Q: The target is the flagellar biosynthesis protein FliA: MTAKEYLRQAYRLNERINSHIEELENLRDLSTRIQGVSYGEHIPSPNRPTDAPFTKVLFKIMDYQEKINHEIDTLVDLKAEMEDAIEKLFNVDERLLLRYRYLDNHSWEEIGVLLNASVRTVHRIHSSALQNFSVPE

The starting design is a 67-residue minibinder: SLAEFLKEIYEEYPDYFDDEEKEWMEYYFDELEEAIKNGASRFDIFFIERKIIKVLAKAFMRELAQQ

Where do they meet?

A: The binder's first and third helices lie against a mostly helical surface, where FliA's hydrophobic I17, I21, F54, L58, I61 and I72 are bordered by acidic E22, E25 and E66. All structures and binding changes here are computed by a model, not measured. Each round alters the baseline, the best binder so far.

Q: What do the binder replacements E8D and F46Y do in round one?

A: E8, in helix 1, touches FliA's I43, while F46, in helix 3, sits among its I21, Q65, I68, N69 and I72. The pair is computed to be about neutral, so the baseline stays. D8 has no steady partner, while Y46 keeps similar packing and hydrogen bonds to FliA's N69 and Q65 backbone. Those bonds may only repay the cost of burying a hydroxyl.

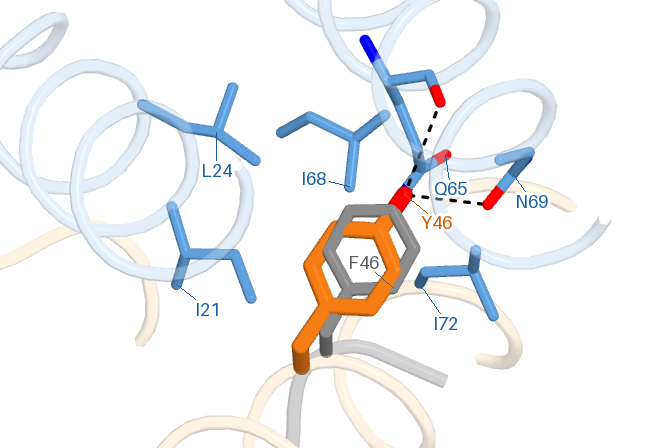
F46Y is shown with the old side chain gray, the new one orange, and FliA residues including I21, Q65 and N69 blue. Each close-up shows one of several predicted models, with close polar atoms joined by dashes; the description keeps to bonds found in a majority of the models.

Q: What about I9E with F43N?

A: I9, in helix 1, rests on FliA's F54, and F43, in helix 3, covers its I17, I21, I72 and L75. This round is predicted to weaken binding greatly. No reliable pose emerges, but polar side chains probably suit these hydrophobic patches poorly.

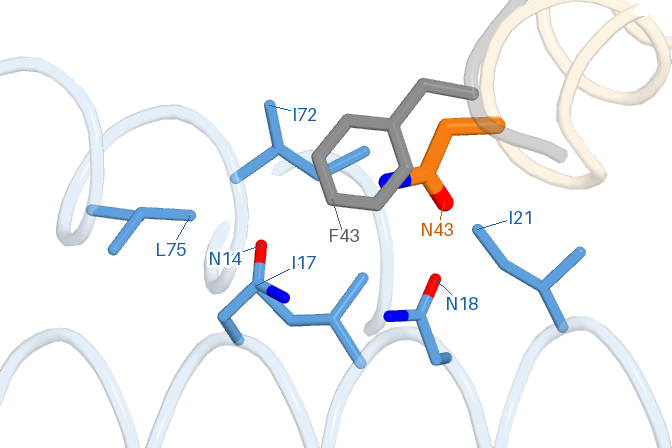
F43N is overlaid on the earlier pose, near FliA's I17, I21, I72 and L75.

Q: And F5L with F47E?

A: F5, in helix 1, contacts FliA's L27, I34, F54, V57 and I61, and F47, in helix 3, meets its I72. The combination is expected to hurt badly, and the binder cannot be placed with confidence. Losing a broad ring, putting a charge beside isoleucine, or both could be responsible.

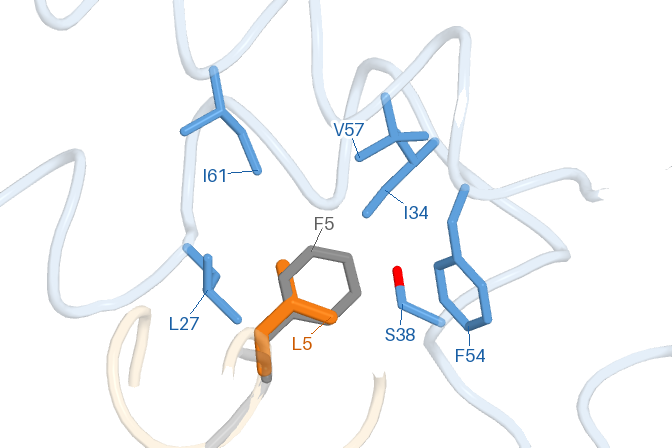
F5L is overlaid on the earlier pose among FliA's L27, I34, F54, V57 and I61.

Q: How do F5Y and L64F fare?

A: F5 occupies that same cluster, and L64, late in helix 3, touches FliA's loop at P49 and T50. The result is computed to be unfavorable. Y5 keeps FliA's L27, V57 and I61 but loses I34 and F54, while F64 finds no stable contact. The bulkier side chains may fit less well.

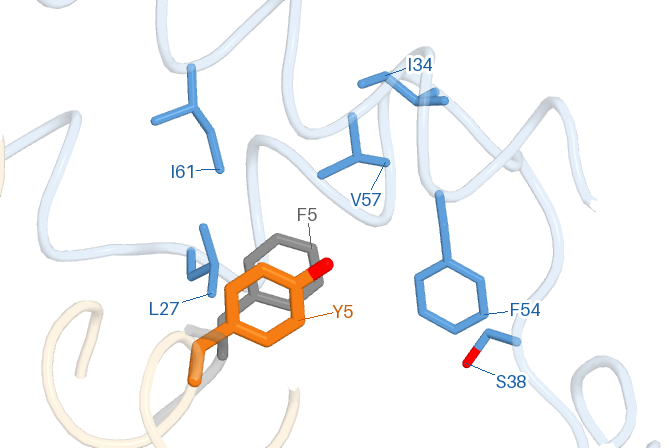
F5Y appears with FliA's L27, I34, F54, V57 and I61.

Q: Round five pairs L2A with F43I. What happens?

A: L2, in helix 1, lies against FliA's L24, E25, L27 and I61, with a backbone hydrogen bond to E25; F43 covers the patch around FliA's I17. The pair is predicted to weaken binding. A2 only grazes FliA's R28, and binder I43 reaches just I17. Binder F5 also shifts from FliA's I34, F54 and V57 toward R28 and T32, suggesting that the leucine helps seat helix 1.

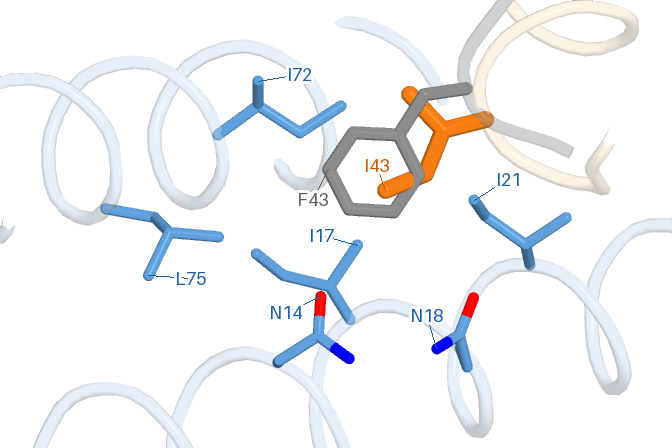
F43I is shown beside FliA's I17, I21, I72 and L75.

Q: What of L2Y with L64S?

A: These leucines hold distant spots, L2 by FliA's L24 and I61, and L64 by its P49 and T50. Replacing them this way is computed to be highly unfavorable. With no dependable pose, crowding by tyrosine and lost packing with serine are only possible explanations.

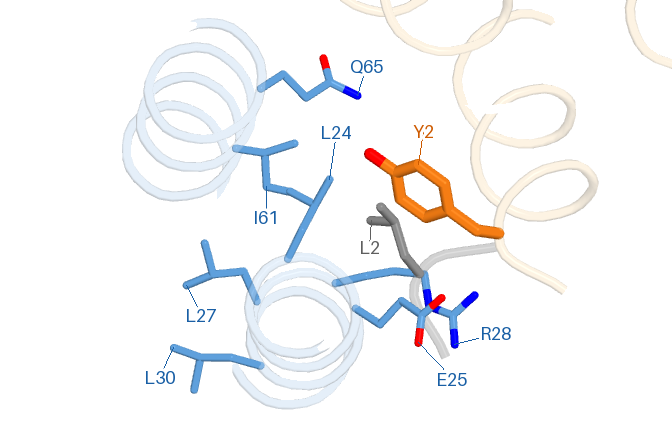
L2Y appears with FliA's L24, E25, L27 and I61.

Q: And E8M with F47S?

A: E8 touches FliA's I43, and F47 its I72. This round is expected to hurt. Neither new residue holds a contact, and the salt bridges from binder R42 and R50 to FliA's E22 and E66 disappear. Serine is probably too small to stand in for the ring, which may loosen helix 3.

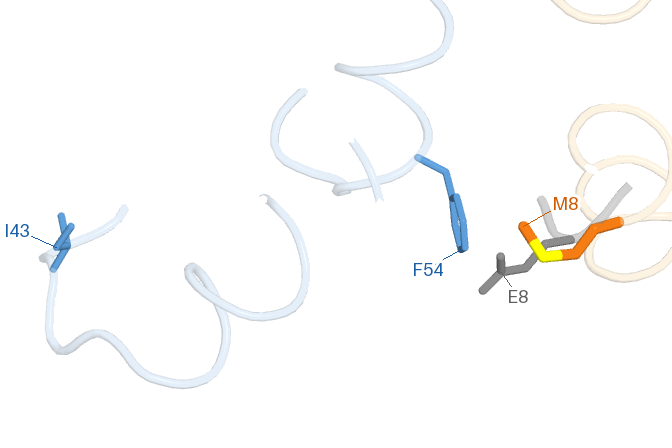
E8M is drawn with FliA's I43 and F54.

Q: Round eight changes neighbors, I45V and F46I. What follows?

A: I45 merely brushes FliA's E25, whereas F46 nestles between its I21, Q65 and I68. The pair is predicted to weaken binding sharply, leaving no trustworthy pose. A beta-branched side chain may fill the ring's space poorly, though the two replacements are not tested separately.

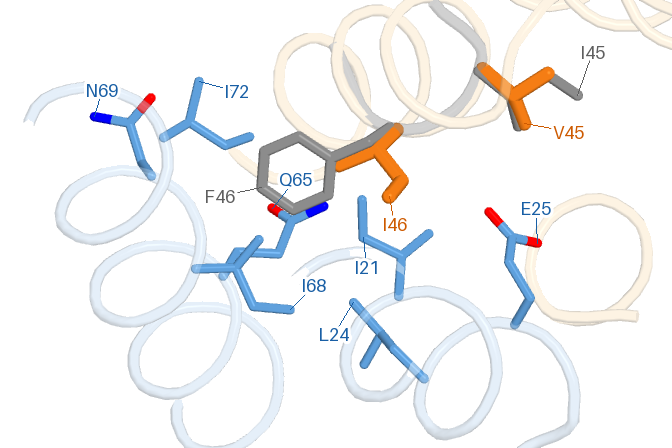
F46I and I45V are overlaid on the earlier pose, near FliA's I21, E25, Q65 and I68.

Q: How about R42W and L56K?

A: In helix 3, R42 leans on FliA's I21 and forms a salt bridge with its E22, while L56 touches its L58. The round is expected to hurt greatly. The pose is uncertain, but removing a charge pair and bringing lysine to a hydrophobic contact are both plausible costs.

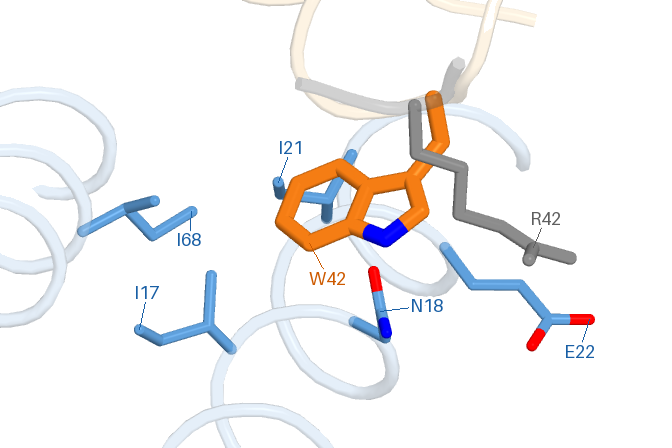
R42W is overlaid on the earlier pose beside FliA's N18, I21 and E22.

Q: What do I9V and F46P do?

A: I9 contacts FliA's F54, and F46 fills the space between its I21 and I68. The outcome is computed to be unfavorable. The binder adopts a different pose, with V9 skimming FliA's V57, and P46 touching its S19 and making a backbone hydrogen bond to its N26. Proline removes the ring and may also distort helix 3.

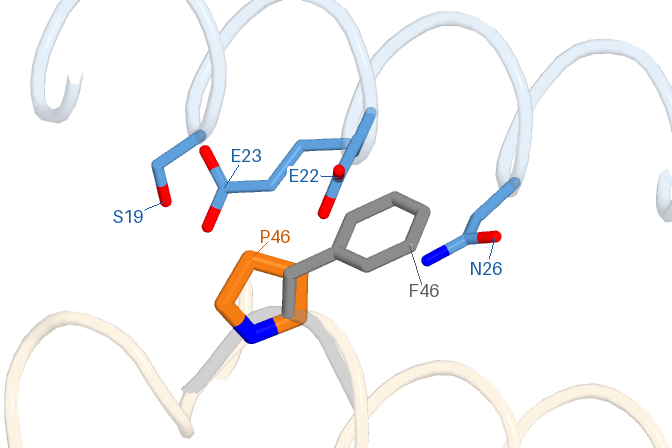
F46P is shown near FliA's S19 and N26, with the old binder overlaid on the new pose.

Q: And F60Y with L64E?

A: F60, in helix 3, only lightly contacts FliA's A52, F54, T55 and L58, and L64 rests on its P49 and T50. Predicted binding is essentially unchanged, so the starting design remains the baseline. Y60 settles against FliA's F54 and T55 and hydrogen bonds to T55, but binder E64 and E63 make no steady contact with the loop. Gain and loss may cancel.

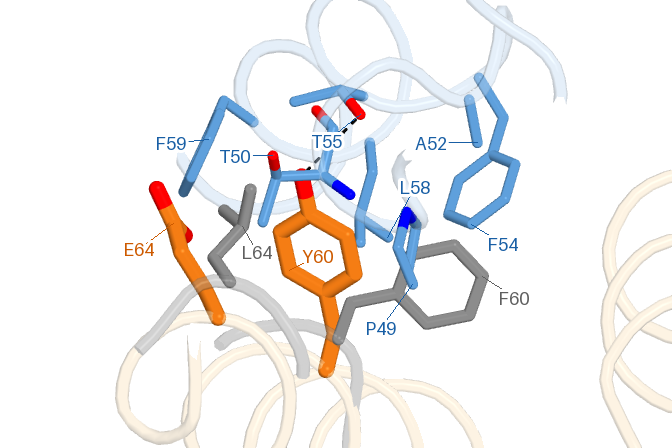
F60Y and L64E appear with FliA's P49, T50, F54 and T55.

Q: Round twelve brings F46L and I53L. How does it go?

A: F46 sits in its pocket by FliA's I21 and I68, and I53, two turns along, meets its M62 and Q65. The pair is computed to be strongly unfavorable, with no convincing pose. I53L may contribute, but every nonaromatic replacement at binder position 46 has come with a predicted loss, suggesting that hydrophobicity alone is insufficient there.

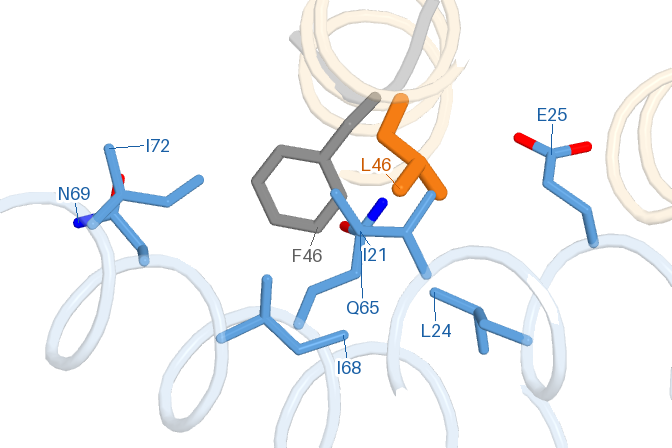
F46L is overlaid on the earlier pose among FliA's I21, Q65, I68 and I72.

Q: What about R42K with M61L?

A: R42 engages FliA's I21 and E22, and M61, in helix 3, touches its F59. This round is predicted to strengthen binding, and both replacements enter the baseline. K42 and L61 keep the same partners, preserving the salt bridge and the hydrophobic contact. Elsewhere, binder L2 loses FliA's L27, and binder E63 loses FliA's P49. The contacts do not explain the gain.

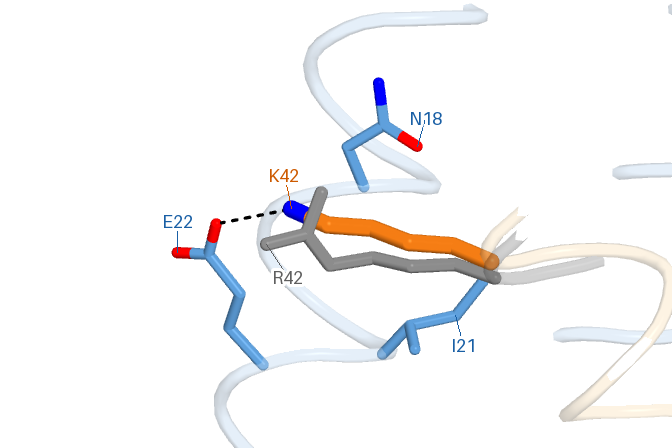
R42K is drawn with FliA's N18, I21 and E22.

Q: What do I9M and E63V do on that baseline?

A: I9 touches FliA's F54, while E63, late in helix 3, now lacks a steady partner. The pair is expected to make little difference and is not kept. M9 reaches both F54 and L58 on FliA, and V63 stays unengaged. Position 9 seems to tolerate a longer hydrophobic chain without clear benefit.

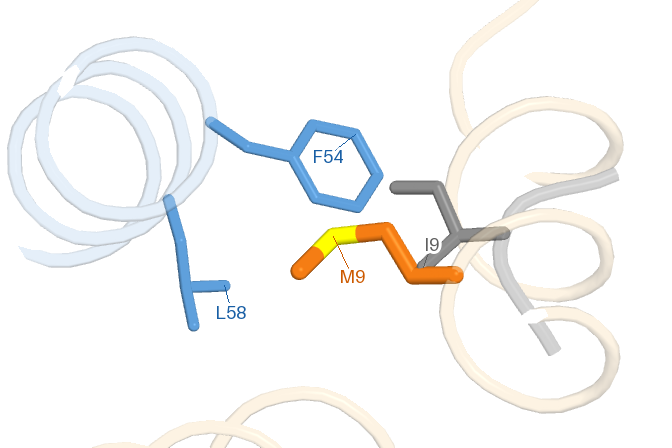
I9M appears beside FliA's F54 and L58.

Q: And F43I with F60H?

A: F43 covers FliA's I17, I21, I72 and L75, while F60 grazes its T55 and L58. The combination is computed to be favorable and becomes the baseline. Binder I43 retains FliA's I17 and I72, H60 lies against its F54 and L58 and hydrogen bonds to T55, and K42 gains its N18. Histidine may suit this partly polar spot by offering both a ring and a hydrogen bond. F43I also appeared in round five's predicted loss, so the accompanying changes evidently matter, and neither replacement earns sole credit.

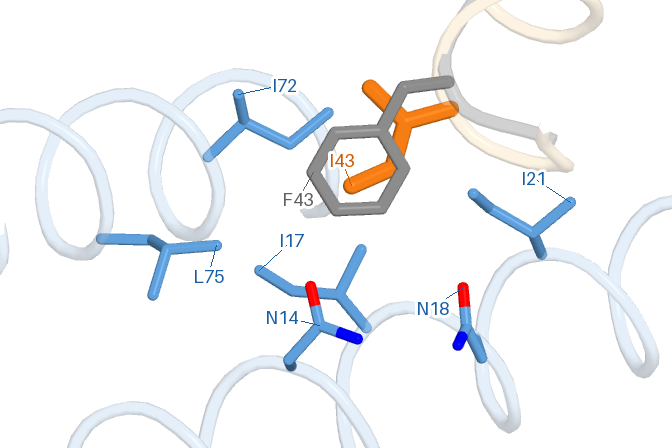
F43I is shown with FliA's I17, N18, I21 and I72.

Q: How do I43V and R50M compare?

A: Binder I43 touches FliA's I17 and I72, and R50, in helix 3, lies along its Q65 and pairs with its E66. The round is predicted to weaken binding greatly. V43 scarcely reaches its patch, and M50 contacts FliA's Q65 and N69 but cannot form the salt bridge. Both losses probably count, despite a new contact between binder Y13 and FliA's P53.

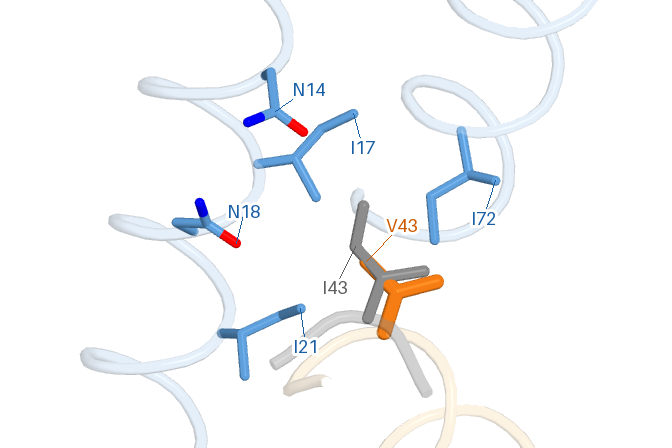
I43V is drawn with FliA's I17, I21 and I72.

Q: What happens with I9L and E12H?

A: I9 rests on FliA's F54, and E12, also in helix 1, has no stable partner. The pair is expected to help, and both are kept. L9 holds F54, while H12 brushes FliA's S38 and G40. Binder L2 trades packing against FliA's E25 for L30, and binder I53 and Q67 lose some packing. Leucine's stronger helix preference might contribute, but the contacts offer no clear explanation.

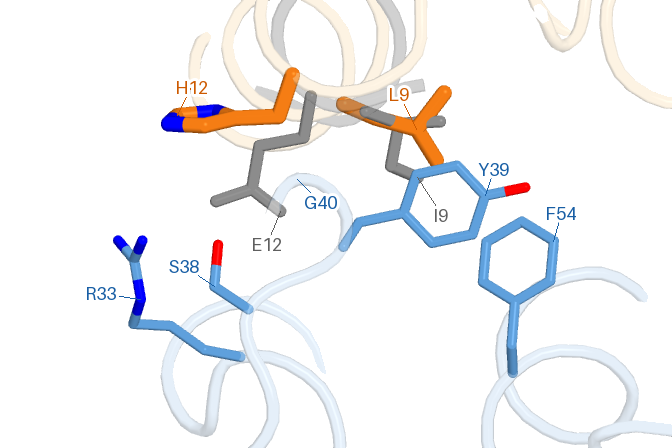
E12H and I9L appear near FliA's S38, G40 and F54, with the old binder overlaid on the new pose.

Q: Which design comes out best overall?

A: The one carrying I9L, E12H, R42K, F43I, F60H and M61L. It is computed to be far more favorable than the start, with a confidently predicted interface. Its sequence is: SLAEFLKELYEHYPDYFDDEEKEWMEYYFDELEEAIKNGASKIDIFFIERKIIKVLAKAHLRELAQQ

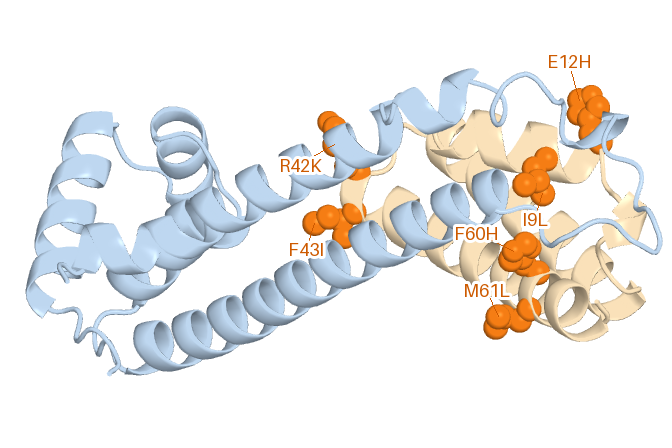
The whole final complex shows FliA in pale blue and the binder in pale orange, with side chains that differ from the start as orange spheres.

Q: So what does FliA want from a binder?

A: The predictions favor a hydrophobic face across two helices with polar partners at its edges, though paired replacements make each position's role an inference. In helix 1, they favor leucine at 2 and phenylalanine at 5 around FliA's L30 and I61, and a sizable aliphatic residue at 9 against its F54.

In helix 3, they favor an aromatic ring at 46, between FliA's I21 and I68, supported by substantial hydrophobic residues at 43, 47, 53 and 56. Positive side chains at 42 and 50 suit FliA's E22 and E66, and a hydrogen-bonding ring at 60 suits its T55.

They argue against losing the ring at 46, putting alanine or tyrosine at 2, putting leucine or tyrosine at 5, removing those positive charges, or placing polar side chains at 9, 43, 47 or 56.